# An antibody Fv against a VapC ribonuclease

The target is a VapC toxin family PIN domain ribonuclease from a Bryobacterales bacterium.

Target sequence: MVAVDTNVLVRFLVDDDPDQSRAARALFASEAVWIPKTVILETNWVLCSLFGLTDVEVARALSRLLSVENVQIEDSTAVGDALALVERGMELADALHLLSRPRDARFVSFDKQLVRRARRAGADRVEELR

Starting Fv, numbered sequentially along each chain: VH: QVQLQQSGPGLVKPSGTLSLTCAVSGASISEGFPWSWVRQSPGRGLEWIGGIYSGGRTYYSPSLKSRVTMSVDQPKNQFSLHLTSVTAADTAVYYCARILLFATYWGQGTLVTVSS VL: DIQLTQSPSSLSVSVGDRVTITCRASQAIGNDLAWYQQKPGKAPKLLLYAARFLGSGVPSRFSGSGSGTDFTLTISSLQPEDFATYYCQHDDAVSFFGGGTKVEIK

The two are predicted to dock like this:
Amino acid sequence: MVAVDTNVLVRFLVDDDPDQSRAARALFASEAVWIPKTVILETNWVLCSLFGLTDVEVARALSRLLSVENVQIEDSTAVGDALALVERGMELADALHLLSRPRDARFVSFDKQLVRRARRAGADRVEELR
Amino acid sequence: QVQLQQSGPGLVKPSGTLSLTCAVSGASISEGFPWSWVRQSPGRGLEWIGGIYSGGRTYYSPSLKSRVTMSVDQPKNQFSLHLTSVTAADTAVYYCARILLFATYWGQGTLVTVSS
Amino acid sequence: DIQLTQSPSSLSVSVGDRVTITCRASQAIGNDLAWYQQKPGKAPKLLLYAARFLGSGVPSRFSGSGSGTDFTLTISSLQPEDFATYYCQHDDAVSFFGGGTKVEIK
């Protein structure tokens, strides 16, 4: 089993450097691959901010990794649910913070928009801190 | 969202140079590699011409390699295709494109006719 | 160089038919194969990638299978908007397209 960093995952997904992308795809084809939750978050940021992709496009591409047989993602249930919330209008960072909480925890934020979006997406126990 | 807008002449004389430009919006040309050109001629299907990759490296179709160059104009956020010594066989619809594993983005297409 | 051979080159079919299109690579390419749909006067649209994953907005009646050298695109129940030309593509540093399969109304 091998853990990969953000660059390896980016090269796998976007094929922007042919030599490194070929190496990344060969790794994914021959090994059991483990992806940290933080690498998922950073990859989302790189693809949206540097590659100019939409957050929904990126969320769908990252969600497909959950269905790859030899790929394991840290906290895969929370990550999968967070990616689904992006399609409902949340930013991935916010969704991942929210879904990484302990089951019974309240989630508090100064950000009215985060709270509104989370509630619209069906999240409970989300509160504005005043 | 990434958008590609093509420009360039639709008529080129035999033995001349075909030149097309693709303007990119929604992403930086220097960070959002790869950038590609594809053509489609009557009676033939889609043909990949080449692409510009990270670090400015270029890869070209083996059949066109001797006649093709591609370049980036970073200040204008554009990339370009030049195909020299054209013949009637180069008459085609030319597309600029960004081809990722999970998504593709295409220009509007430009019909280029090679005619005397 | 990798050559992709599609068959058939054209199909005459009716709405509701199950459609199967094949693509054969001249050498093993793992699962590095994409399928595109193209309608007259339009740029190609990504349909499937990595042999089996649906592109954005692609209906579930489309499916793909295969690995190595032999690949299949299936439309489980053809809809009126599915009349188009379909291309396979091997997506690497150098890219190759199949010759196309035209799906026409019977």

All structures and binding effects described here were computed, and none was measured.

## Heavy-chain CDR-H3 and its neighbors

Round 1 paired heavy-chain L101N with light-chain D32E and was predicted to improve binding greatly. In CDR-H3, Leu101 had simply rested against target Leu13, whereas Asn101 hydrogen-bonded to the target backbone from Arg11 to Val14, which probably suited a polar side chain. In CDR-L1, the longer Glu32 kept the salt bridge to target Arg25 and added packing. Both mutations entered the running best.

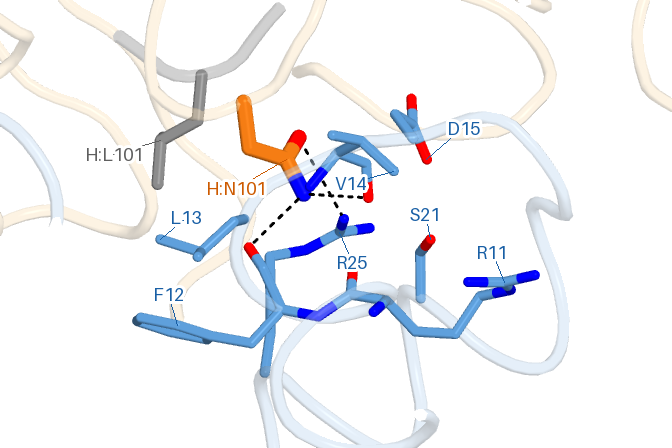
Heavy-chain L101N beside target Arg11 to Asp15, with the old side chain gray, the new one orange and the target blue. Here and below, any dashes link polar atoms that lie close in one sampled model; the discussion ignores those that don't recur across predictions.

Round 2, heavy-chain R98E with light-chain N31Y, was predicted to impair binding severely. Arg98 had packed on target Phe51 and hydrogen-bonded to its backbone, but Glu98 held no lasting contact. Tyr31 retained packing on target Ala29 while losing Asn31's hydrogen bond to the Arg25 backbone. Either loss could have mattered.

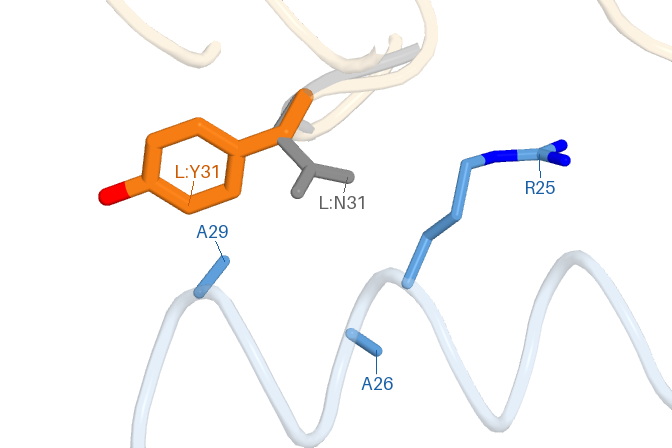
Light-chain N31Y near target Arg25, Ala26 and Ala29.

In round 3, heavy-chain F102I/Y105Q was predicted to improve binding. Ile102 preserved Phe102's backbone hydrogen bond to target Leu13 and traded packing on Val14 and Leu53 for Leu47. Gln105 gave up Tyr105's hydrogen bond to target Glu57, while heavy-chain Leu100 and Ala103 gained packing on target Phe51 and Leu53. Smaller side chains may have let the loop settle, and the pair was kept.

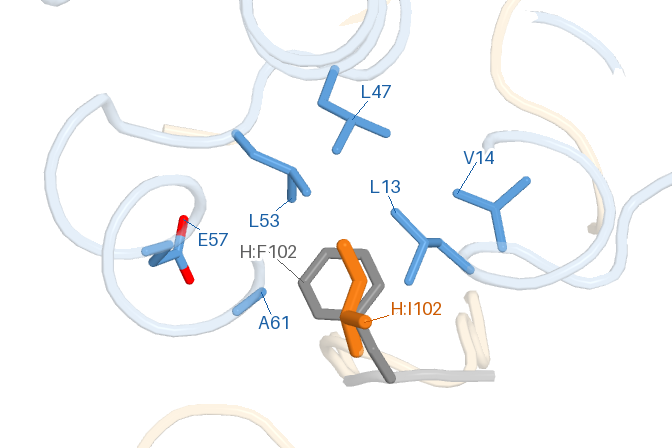
Heavy-chain F102I among target Leu13, Val14, Leu47, Leu53 and Ala61.

A large impairment of binding was predicted for round 4, heavy-chain R57A/I102G with light-chain D92E. No reliable complex emerged. Alanine could not replace Arg57's salt bridge to target Asp19, and glycine removed Ile102's nonpolar side chain. Glu92 lengthened the acid that had paired with target Arg22 and Arg25.

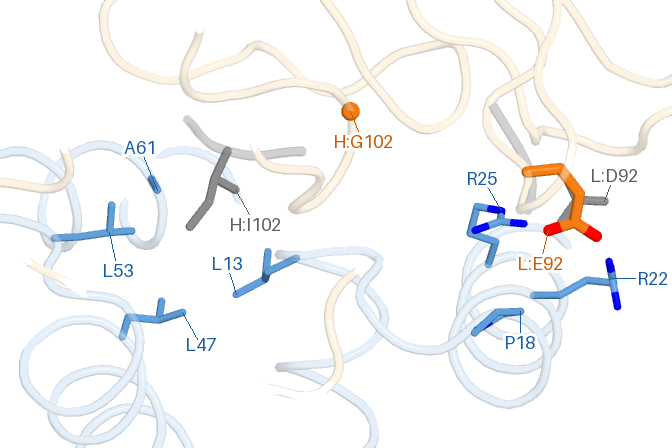
Heavy-chain I102G and light-chain D92E, overlaid on the earlier pose near target Leu13, Arg22 and Arg25.

Heavy-chain L100A/A103F, in round 5, was predicted to impair binding sharply. Leu100 had spanned target Val14, Phe51 and Leu53, but alanine reached only Val14. Phe103 extended its packing from target Leu53 to Glu57 and Ala61, while heavy-chain Asn101 lost its backbone bond to target Leu13. Shifting bulk along the loop may have unseated it.

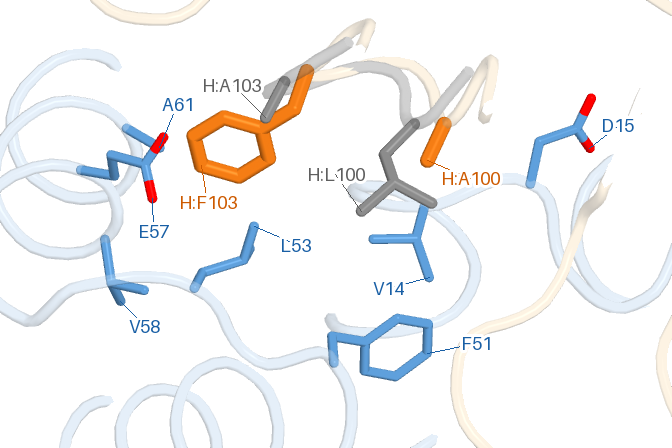
Heavy-chain L100A/A103F against target Val14, Phe51, Leu53, Glu57 and Ala61.

Round 6 introduced heavy-chain R98L/I102W, and binding was predicted to be heavily impaired. The Fv could not be placed with confidence. A leucine side chain cannot supply Arg98's hydrogen bond to target Phe51, and tryptophan may have been too large for the space by target Leu13 and Ala61.

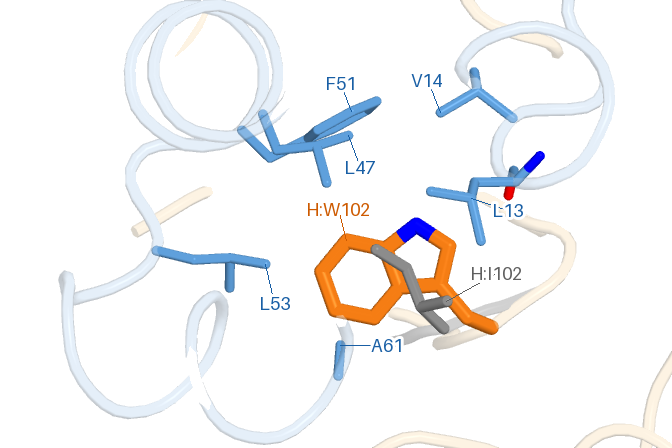
Heavy-chain I102W near target Leu13, Leu47 and Ala61.

## Heavy-chain CDR-H1 and light-chain CDR-L3

Round 7 combined heavy-chain G32R with light-chain D92N and was predicted to impair binding. Arg32 packed on target Leu50 and Phe51, which glycine had only grazed. Neutral Asn92, however, gave up the salt bridges to target Arg22 and Arg25, plausibly the greater cost.

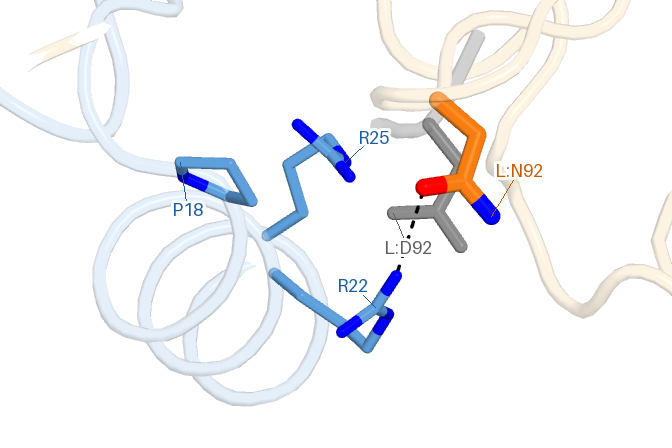
Light-chain D92N beside target Pro18, Arg22 and Arg25.

For round 8, heavy-chain E31R/A103V with light-chain D91Y, the prediction was improved binding. Asp91 had sat close to target Asp15, and Tyr91 replaced that likely repulsion with packing on Asp15 and Arg25. Val103 added target Glu57 to its contact with Leu53, while Arg31, like Glu31, hardly met the target. All three were carried forward.

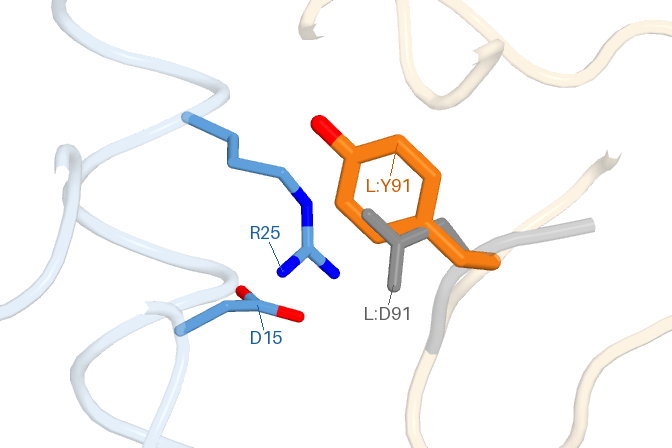
Light-chain D91Y with target Asp15 and Arg25.

## Along the target's Phe12 to Asp19 stretch

Round 9, heavy-chain N101G with light-chain S56F, was predicted to impair binding greatly. Gly101 still bonded to target Leu13 through its backbone but lost Asn101's hydrogen bond to Phe12. In CDR-L2, Phe56 packed on target Glu57 and Arg60 without serine's hydrogen bond to the Glu57 backbone. Both mutations removed a polar side chain that may have anchored its loop.

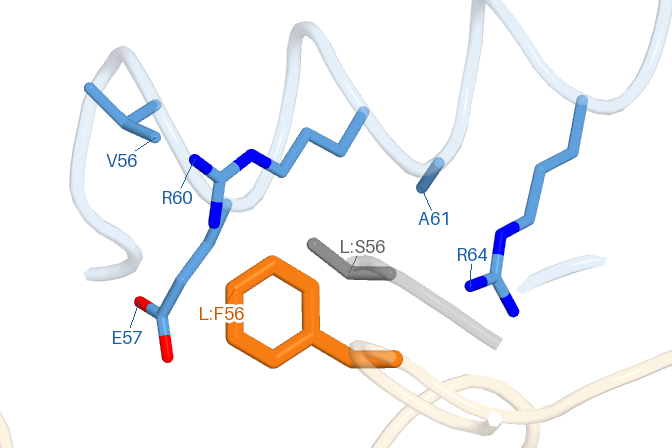
Light-chain S56F near target Glu57, Arg60 and Ala61.

With heavy-chain P34N/R57N/N101M, round 10 was predicted to impair binding severely. No dependable binding arrangement was found. The mutations removed the proline lying against target Asp16, the positive charge paired with target Asp17 and Asp19, and the amide of Asn101. Their separate effects remained unknown.

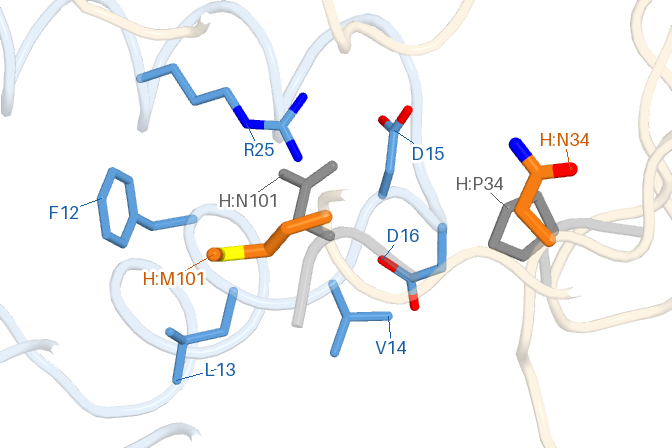
Heavy-chain N101M and P34N along target Phe12 to Asp16.

Impaired binding was predicted in round 11 for heavy-chain Y59I with light-chain Y91W. Tyr59 had packed on target Pro18, which isoleucine scarcely reached, and nearby heavy-chain Ser54 lost its backbone bond to target Asp16. Trp91 met target Asp15 and Arg25 just as tyrosine had, so a loosened CDR-H2 seemed the likelier cause.

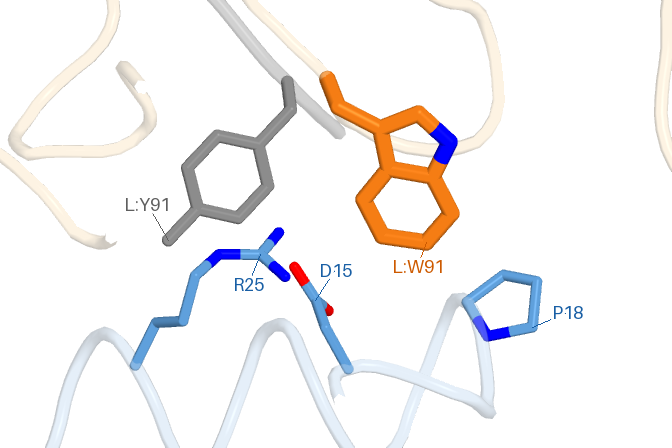
Light-chain Y91W beside target Asp15, Pro18 and Arg25.

## Around target Phe51 and light-chain CDR-L2

Round 12 joined heavy-chain G32Y to light-chain Y49I and was predicted to impair binding markedly. Tyr32 gained packing on target Leu50 and Phe51, but heavy-chain Leu100 lost its own contact with Phe51, suggesting competition for that surface. In the framework, Ile49 failed to maintain Tyr49's packing on target Phe12.

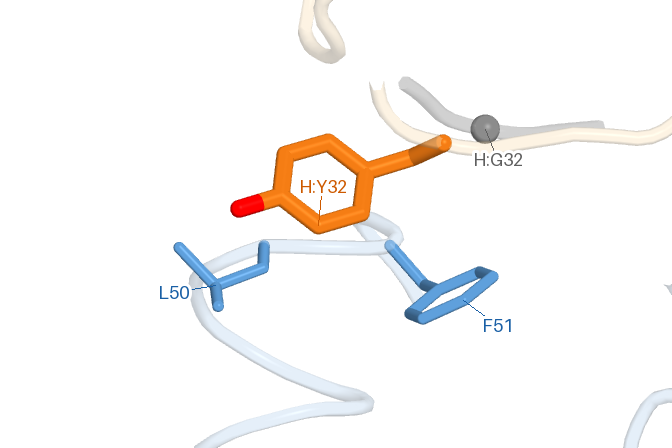
Heavy-chain G32Y against target Leu50 and Phe51.

Heavy-chain G26Y/R98G with light-chain L54Q made up round 13, for which binding was predicted to be strongly impaired. Position 26 stayed marginal, and Gln54 added a hydrogen bond to leucine's packing on target Arg64. Gly98 let go of target Phe51, and heavy-chain Asn101 lost contact with target Leu13. As in rounds 2 and 6, removing Arg98 was a plausible cause.

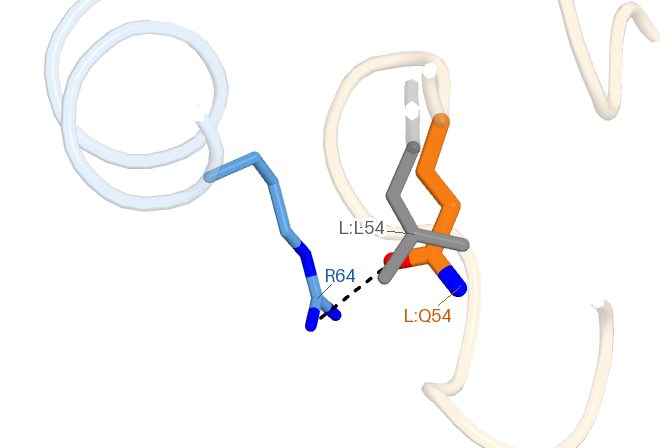
Light-chain L54Q beside target Arg64.

## At target Leu13 and Asp15

In round 14, heavy-chain N101L/I102D was predicted to impair binding greatly. The complex could not be modelled convincingly. Restoring Leu101 removed the amide facing the target backbone, while Asp102 put a charge where isoleucine had met nonpolar target Leu13 and Ala61, probably reversing the polarity this site preferred.

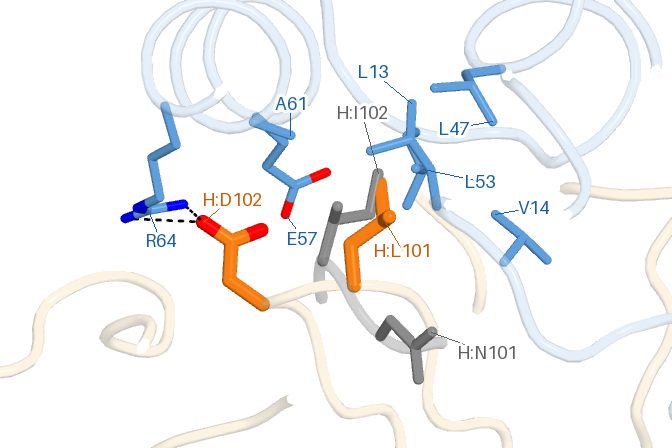
Heavy-chain N101L/I102D near target Leu13, Val14 and Ala61.

Round 15, heavy-chain N101K with light-chain F53Y, was predicted to impair binding. Lys101 kept a hydrogen bond to the target Phe12 backbone and gained a salt bridge to Asp15. Phe53 had nestled among target Phe12, Phe28, Leu65, Val68 and Val71, whereas Tyr53 packed only on Arg64. That greasy pocket may not have accommodated a hydroxyl.

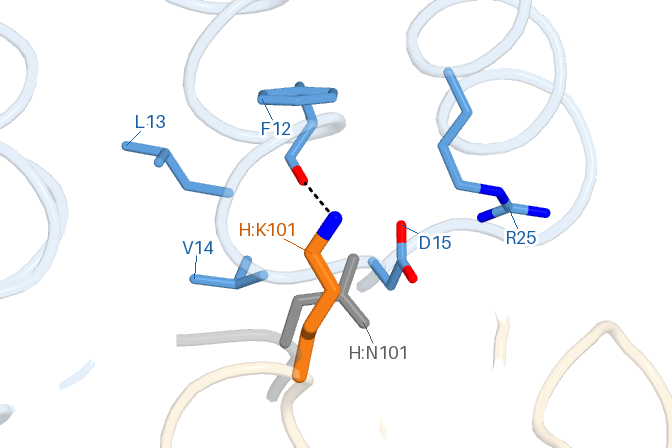
Heavy-chain N101K beside target Phe12 to Asp15.

Round 16 combined heavy-chain R31Y/R57F with light-chain Y91D, and the prediction was impaired binding. Position 31 remained peripheral. Phe57 lost arginine's salt bridges to target Asp17 and Asp19, and Asp91 exchanged tyrosine's packing for renewed proximity to target Asp15. Both changes likely worsened the charge match.

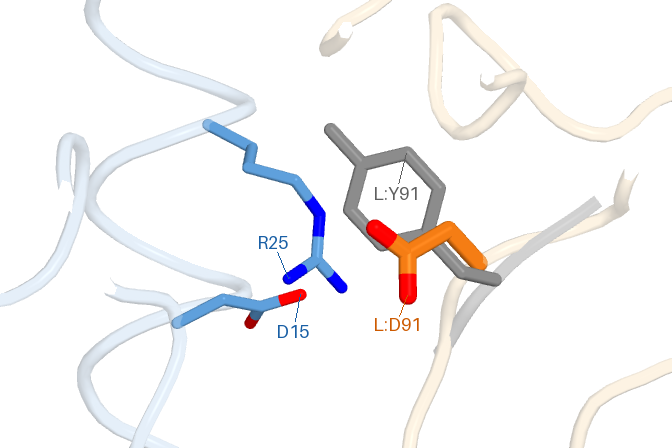
Light-chain Y91D with target Asp15 and Arg25.

## The whole interface

The best design overall came from round 8 and carried heavy-chain E31R/L101N/F102I/A103V/Y105Q with light-chain D32E/D91Y. It was predicted to improve binding greatly over the start, with a confidently modelled interface.

Final sequence: VH: QVQLQQSGPGLVKPSGTLSLTCAVSGASISRGFPWSWVRQSPGRGLEWIGGIYSGGRTYYSPSLKSRVTMSVDQPKNQFSLHLTSVTAADTAVYYCARILNIVTQWGQGTLVTVSS VL: DIQLTQSPSSLSVSVGDRVTITCRASQAIGNELAWYQQKPGKAPKLLLYAARFLGSGVPSRFSGSGSGTDFTLTISSLQPEDFATYYCQHYDAVSFFGGGTKVEIK

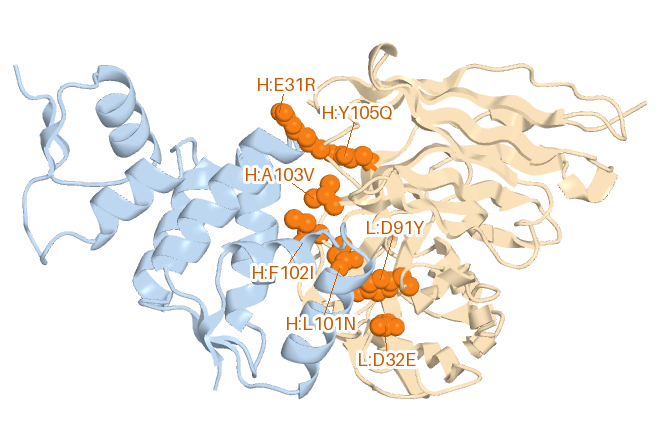
The final complex, with the target pale blue, the binder pale orange and the mutated side chains as orange spheres.

Every round combined mutations, so the preferences at single positions are inferences. In heavy-chain CDR-H3, the predictions favored Arg98 at target Phe51, a polar Asn101 against the target backbone around Phe12, and moderately sized nonpolar side chains (Leu100, Ile102 and Val103) on the patch formed by target Leu13, Val14, Leu53 and Ala61.

Around that center, they favored matched charges: heavy-chain Arg57 at target Asp17 and Asp19, light-chain Glu32 at target Arg25, and light-chain Asp92 at target Arg22 and Arg25. Aromatic rings suited heavy-chain Tyr59 on target Pro18, light-chain Tyr91 by target Asp15, and light-chain Tyr49 and Phe53 around target Phe12. Small polar light-chain Asn31 and Ser56 supplied hydrogen bonds to the target backbone.

The predictions argued against replacing heavy-chain Arg57 or Arg98, enlarging heavy-chain Gly32, or putting glycine, tryptophan or an acid at heavy-chain position 102. They also disfavored an acid at light-chain position 91 and a hydroxyl on light-chain Phe53.